Side chains at a minibinder's interface with a DUF4202 protein

The starting design is a 65-residue minibinder that rests its first and third helices against a DUF4202 family protein from a Calditrichota bacterium. All structures here are computed, and each outcome reflects a predicted interface rather than a measured affinity.

Target: MSPQTLESLERRLLEIISHSPVPEDYPHARNVREWVRKLRPQASAAVQVAALAHDIERALPERKVRREDYPDFDAFKRAHARNSARVTGEILDEFDLTDAFKKRVSYLIEHHEFGGREDEELLALKDADALSFFDVNLPYYAKRHTPEEILFRMRWGIQRLSPRGRAFLPRFQFRDERLDRLFRECVRAA

Starting design: DDDDDDDTDDDKYFREQPRMFLKMVKETDGDEEKIRKLDLSAFGSESAAEKFLIDFAKQLKLVKQ

Computed backbone of the complex, before any changes:
């Protein structure tokens, strides 16, 4: 794939994501790709595209899956991942890309929530997504939730991280002193 | 409680789950022995859910002032 094709594809994906009604979705998408690059300096184009696009369905409110249509969170998250992979696949079809590349991107997106550890790129994507919650999403989430809900979400995010991913947690700092203190307690106990 | 109607699906989920776990902490008074007696068969791993709940209960006590 040419550098020009990759750049055009990424621009197309980010343009779509920029219309998400959730303000943190755009910076989150960019941040996950940056974490993938940090965790794997030789990260493939496929995993970098997957990082940008993994939540893309959220930018399409009429097409996104809805929590109420599923019996539990895991079923919802699996459906979300599959739908984001499907939407991304449609966008990939706009470009002259190999079937192998398109299949790899779709696989990474579909499995980024619950996929196994044997795929090093998938593991990096999962860690990048979990780290980006702390790097980008947590301040937004904290404005809408109680301290107990925030604590739960922090712990949920930490448990998803590999040991390598967890090593990055001490680097985060938050302007809100109360949030920063809660985060420090949560990381200390981990 | 009902102010959640404008939330995203993720916000609704990450309010539902903590509320469920908080209810279990309250019902057991955060007591590890009572938590170990809960029926957690609805979770994919009962031992993982039990450990998460015990650790969550401990952290709630530490952050309480």
């Amino acid at each position: 794939m040419s550098p020009q094709t990759l750049e055009s594809l990424e621009r197309r994906l980010l343009e779509i994501i920029s219309h998400s009604p959730v303000p943190e979705d755009y910076p989150h998408a960019r941040n996950v790709r940056e974490w993938v690059r940090k965790l794997r300096p030789q990260a493939s184009a496929a995993v970098q595209v997957a990082a940008l696009a993994h939540d893309i369905e959220r930018a399409l409110p009429e097409r996104k899956v809805r929590r109420e249509d599923y019996p539990d969170f895991d079923a919802f998250k699996r459906a979300h991942a599959r739908n984001s992979a499907r939407v991304t696949g449609e966008i990939l079809d706009e470009f002259d890309l190999t079937d192998a590349f398109k299949k790899r991107v779709s696989y990474l997106i579909e499995h980024h929530e619950f996929g196994g550890r044997e795929d090093e790129e998938l593991l990096a994507l999962k860690d990048a997504d979990a780290l980006s919650f702390f790097d980008v999403n947590l301040p937004y989430y904290a404005k809408r939730h109680t301290p107990e809900e925030i604590l739960f979400r922090m712990r949920w995010g930490i448990q998803r991280l590999s040991p390598r991913g967890r090593a990055f947690l001490p680097r985060f700092q938050f302007r809100d002193e109360r949030l920063d203190r809660l985060f420090r307690e949560c990381v200390r106990a981990a | 409680d009902d102010d959640d109607d404008d939330d995203t699906d993720d916000d609704k989920y990450f309010r539902e789950q903590p509320r469920m776990f908080l209810k279990m902490v309250k019902e057991t008074d955060g007591d590890e022995e009572k938590i170990r007696k809960l029926d957690l068969s609805a979770f994919g791993s009962e031992s993982a859910a039990e450990k998460f709940l015990i650790d969550f209960a401990k952290q709630l006590k530490l952050v309480k002032q």

Binder helix 1 begins with aspartates that pair with the target's Lys64, Arg58 and Arg144, then runs past Phe73, Glu149 and Phe152. Helix 3 covers the target's Leu151, Phe152, Arg155 and Leu182. Every substitution is in the binder, and each mutant is built on and compared with the running best, initially the starting design.

How does the mutant with F21W and V63T fare?

Prediction: It ranks lower. In helix 1, Trp21 touches target Phe152 as Phe21 did, and in helix 3, Thr63 keeps Val63's contact with target Leu182. Binder Asp55 loses its salt bridge to Arg155. That loss, or a polar hydroxyl beside a leucine, may be the cost.

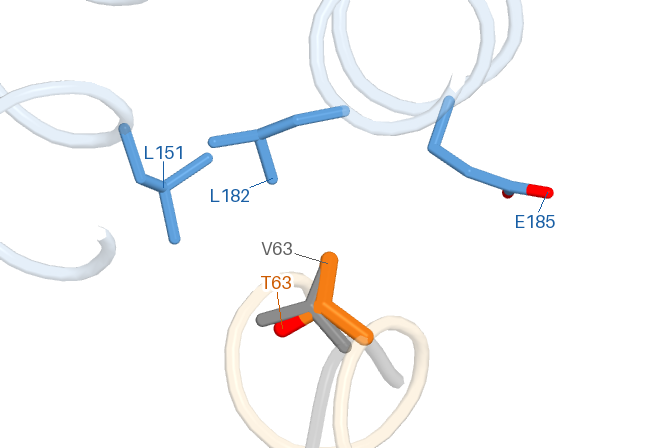
V63T near target Leu151, Leu182 and Glu185, with the old side chain gray, the new one orange and target residues blue. Throughout, dashed lines are the polar contacts of just the one model drawn; the discussion ignores those that don't recur across predictions.

What happens with P18A and D29G?

Prediction: The pair is expected to enhance affinity and is carried into the running best. Ala18 meets target Glu149 and Phe152 just as Pro18 did, while loop position 29 has no lasting target contact either way. Alanine may suit helix 1 better than proline, which lacks a backbone NH, but neither substitution is tested alone.

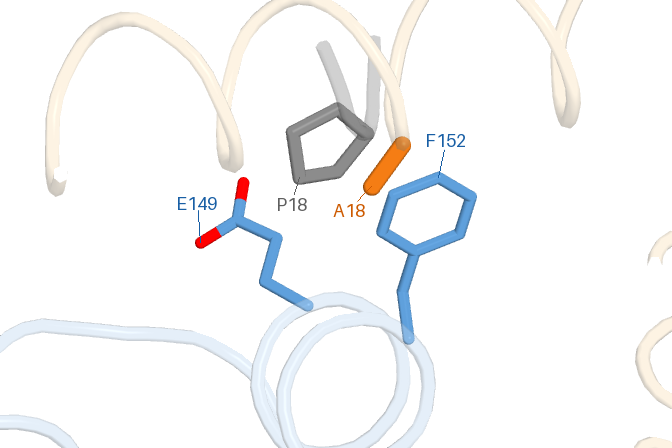
P18A beside target Glu149 and Phe152.

What do F14W and F52M do together?

Prediction: They rank far lower, and the binder cannot be placed reliably. Phe14 in helix 1 had nestled against target Phe73, Arg153 and Trp156, and Phe52 in helix 3 against Phe152, Arg155 and Trp156. Enlarging one ring or removing the other could spoil this aromatic cluster.

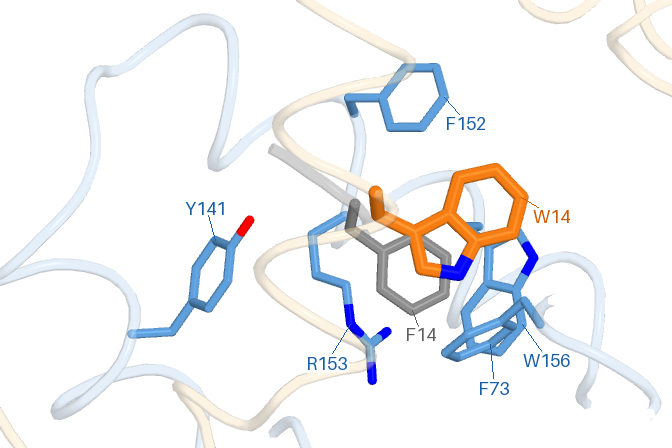
F14W overlaid on the earlier pose, among target Phe73, Arg153 and Trp156.

How do Q17R and L22F compare with the running best?

Prediction: Affinity is expected to fall. Both helix 1 positions keep their target partners, Phe152 for Arg17 and Glu148 for Phe22, so the larger side chains find nothing new. Binder Leu60 loses Glu148, but other contacts form, leaving the decline without a clear explanation.

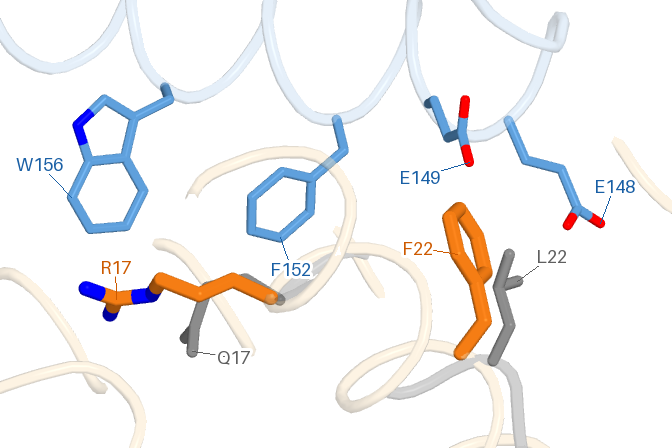
Q17R and L22F with target Glu148, Glu149 and Phe152.

What follows from A18W with R19M?

Prediction: A large reduction in affinity is expected. Trp18 adds target Glu148 to alanine's contacts with Glu149 and Phe152, while neutral Met19 gives up arginine's salt bridge to Glu149 and leaves the interface. Crowding, the lost charge pair or both may be responsible.

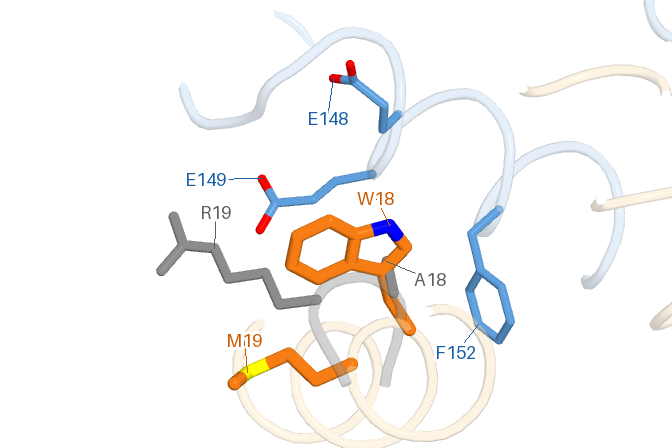
A18W and R19M near target Glu148, Glu149 and Phe152.

Where does the mutant with F56W and Q59I rank?

Prediction: It is about level with the running best, which stays. In helix 3, Trp56 retains phenylalanine's contacts with target Leu151 and Phe152 but trades Arg155 for Glu148. Ile59 keeps Leu151 and reaches Ala189, giving up glutamine's hydrogen bond to Arg155. Gains and losses may cancel.

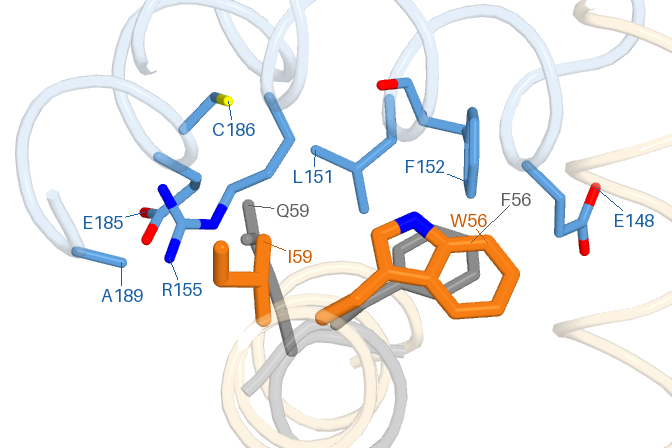
F56W and Q59I around target Leu151, Phe152, Arg155 and Ala189.

What about F56L with Q59Y?

Prediction: This mutant ranks lower. Leu56 still meets target Leu151 and Phe152 but no longer Arg155. Tyr59 keeps Leu151 and extends to Leu182 and Glu185, without glutamine's hydrogen bond. Losing the ring at 56 or fitting one at 59 could account for the drop.

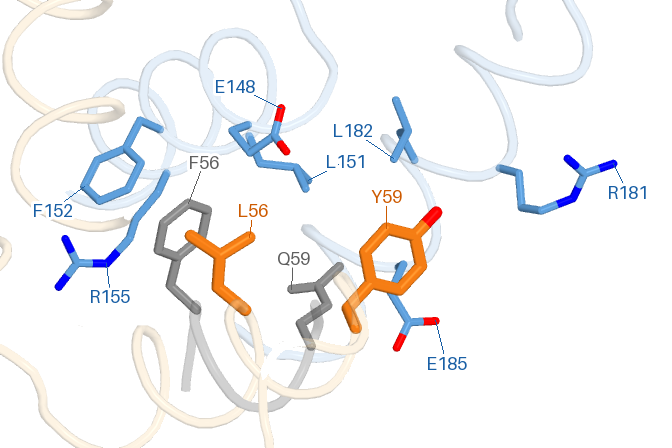
F56L and Q59Y by target Leu151, Phe152, Leu182 and Glu185.

What is the effect of D55A?

Prediction: It is expected to reduce affinity sharply, and no dependable binding arrangement emerges. Asp55 in helix 3 had formed a salt bridge with target Arg155, which alanine's methyl group cannot do. With nothing else changed, that charge pair looks like an anchor.

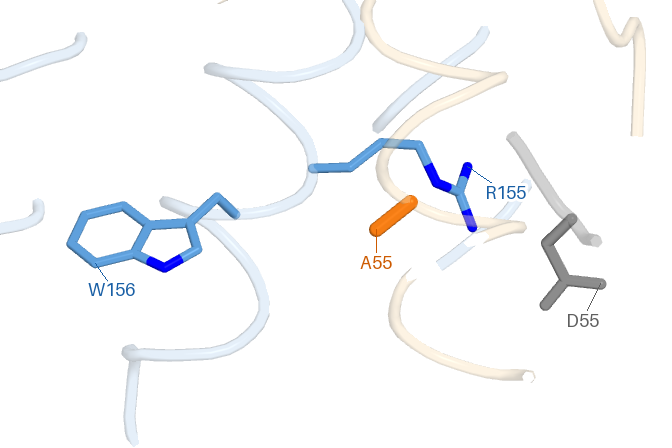
D55A superimposed on the earlier pose, near target Arg155 and Trp156.

How does R15T fare?

Prediction: The mutant ranks far lower, with its position on the target uncertain. Arg15 in helix 1 had hydrogen-bonded to target His145 and lain along both His145 and Glu149. Short, uncharged threonine probably cannot span this site or complement the glutamate.

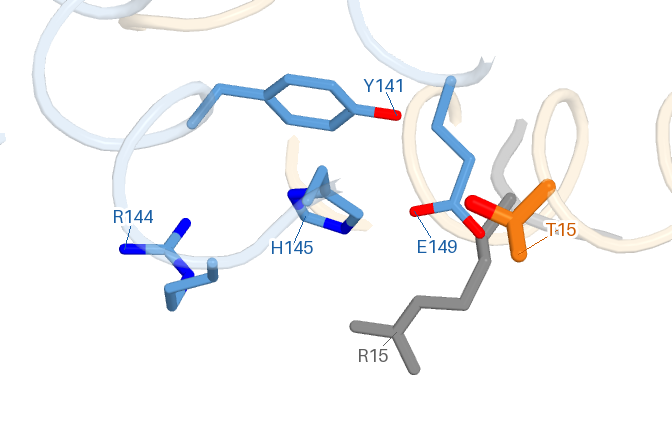
R15T set on the earlier pose, with target Arg144, His145 and Glu149.

What comes of combining R15V and Q59W?

Prediction: Expected affinity drops steeply, and the modelled complex is unreliable. Valine cannot supply Arg15's hydrogen bond to target His145, and tryptophan replaces the glutamine that met Leu151 and Arg155. Given R15T, losing the arginine may suffice, so this says little about Trp59.

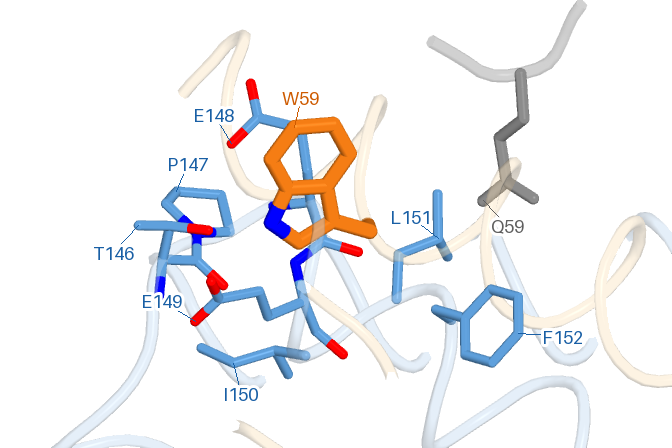
Q59W overlaid on the earlier pose, with target Glu148, Leu151 and Phe152.

How do F14V and R15L perform?

Prediction: They rank far lower and yield no trustworthy placement. Valine removes the ring that met target Phe73, Arg153 and Trp156, while leucine removes the charged group near His145 and Glu149. The result again fits a need for Arg15, though valine's share is unknown.

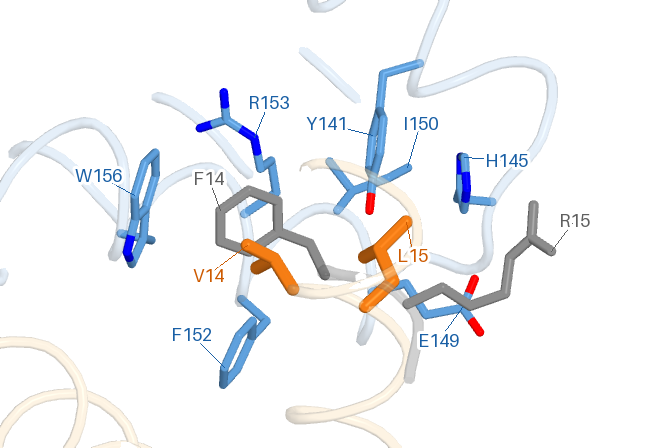
F14V and R15L on the earlier pose, amid target His145, Glu149, Arg153 and Trp156.

What do Y13W and R19K bring?

Prediction: Affinity is expected to stay much the same, and neither is kept. In helix 1, Trp13 adds target Trp156 to tyrosine's contact with Phe73, while Lys19 only grazes Glu149, arginine's salt-bridge partner. That bridge may be dispensable, or the larger ring may compensate.

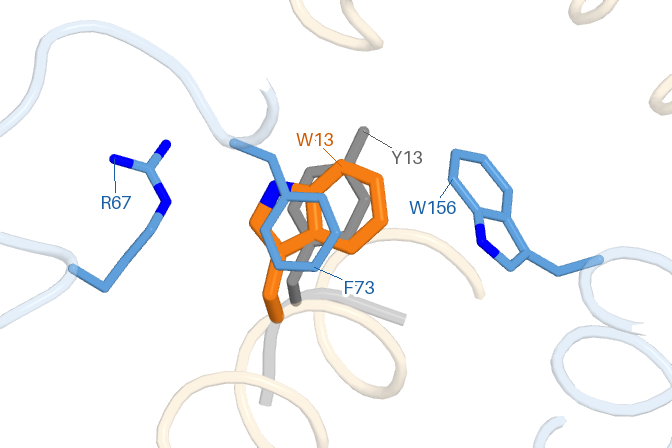
Y13W among target Arg67, Phe73 and Trp156.

How does Q59L compare?

Prediction: It is expected to enhance affinity greatly and becomes the running best. Leu59 gives up glutamine's hydrogen bond to target Arg155, keeps Leu151 and gains Cys186. Binder Arg15 also gains a salt bridge to Glu149 and a hydrogen bond to the Arg144 backbone. Leucine probably fits this nonpolar patch well. Isoleucine, tyrosine and tryptophan brought no net gain, perhaps because of their shapes or the substitutions accompanying them.

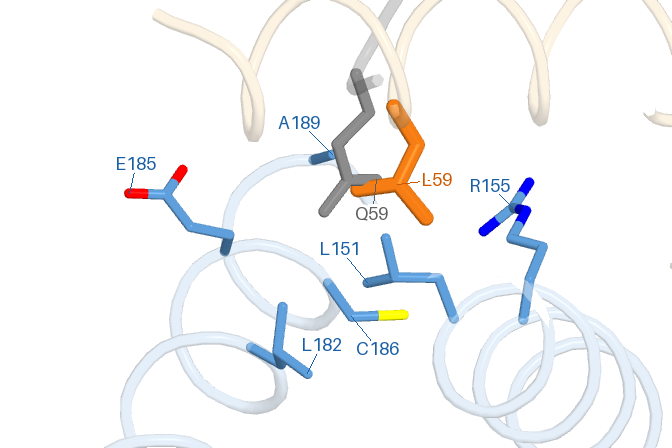
Q59L with target Leu151, Arg155 and Cys186.

What happens with D55K?

Prediction: The ranking falls a long way, and the binder has no well-defined position. Asp55 had rested against target Arg155 in a salt bridge, and lysine would put like charges together. Since neutral alanine also fares badly, the missing carboxylate is the likely common cause.

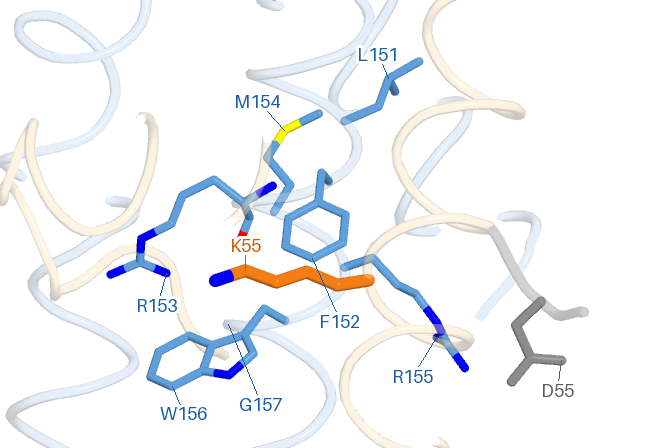
D55K superimposed on the earlier pose, near target Phe152, Arg155 and Trp156.

Where does L62K rank?

Prediction: It roughly ties with the running best and is set aside. Leu62 in helix 3 only skims target Glu185, Arg188 and Ala189, and lysine merely brushes Glu185. Such a peripheral position seems to gain little from a complementary charge.

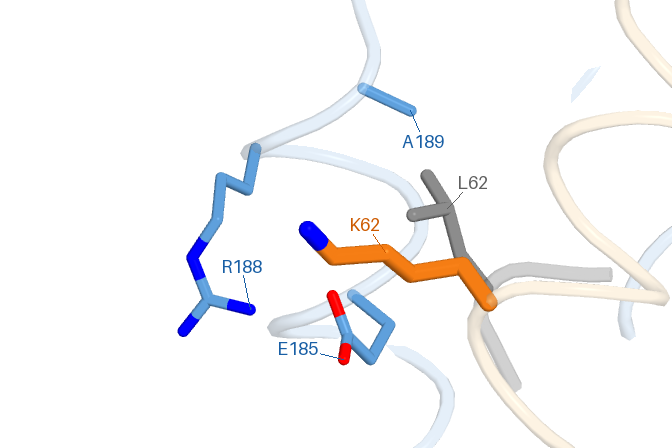
L62K beside target Glu185, Arg188 and Ala189.

What does T8S do?

Prediction: No appreciable change in affinity is expected, and threonine stays. Thr8, in the loop before helix 1, leans on target Val22 and Arg58. Serine, a methyl group smaller, retains only faint contact with Arg58, suggesting that this packing contributes little.

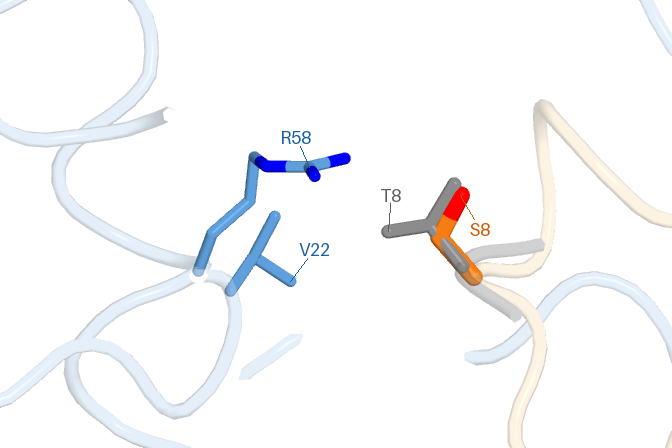
T8S near target Val22 and Arg58.

How does the mutant with F14L and Q17F fare?

Prediction: It ranks lower. Leu14 preserves phenylalanine's contacts with target Phe73, Arg153 and Trp156, and Phe17 adds Phe73 to glutamine's contact with Phe152. The contacts alone do not explain the decline, although leucine may fill the aromatic site less well.

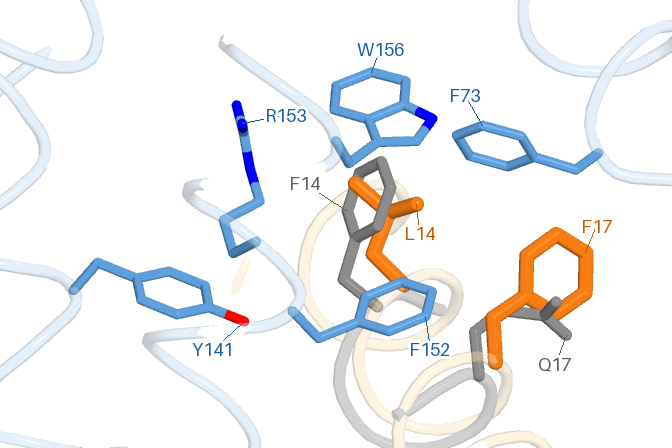
F14L and Q17F with target Phe73, Phe152, Arg153 and Trp156.

The best design overall carries P18A, D29G and Q59L. It ranks far higher than the starting design, and its interface is predicted with confidence.

Final design: DDDDDDDTDDDKYFREQARMFLKMVKETGGDEEKIRKLDLSAFGSESAAEKFLIDFAKLLKLVKQ

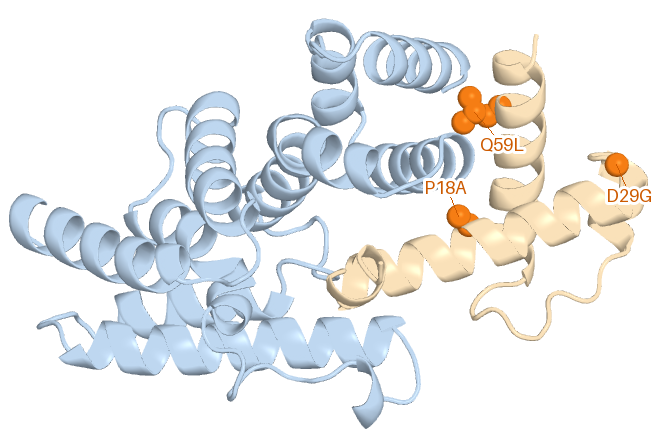
The final complex, with the target pale blue, the binder pale orange and side chains that differ from the start as orange spheres.

Against this target, the predictions favor nonpolar packing flanked by well-placed charges. Single substitutions give the clearest evidence: the binder wants aspartate at 55 opposite target Arg155, arginine at 15 along His145 and Glu149, and leucine at 59 against Leu151 and Cys186.

Paired substitutions suggest, less firmly, keeping phenylalanine at binder positions 14 and 52 around target Trp156, an aromatic ring at 56 over Leu151 and Phe152, and a small helix-friendly residue at 18. Positions 8 and 62 appear tolerant. The predictions argue against neutralizing or reversing the charge at 55, replacing Arg15 with a shorter uncharged residue, or adding bulk simply to touch more of the target.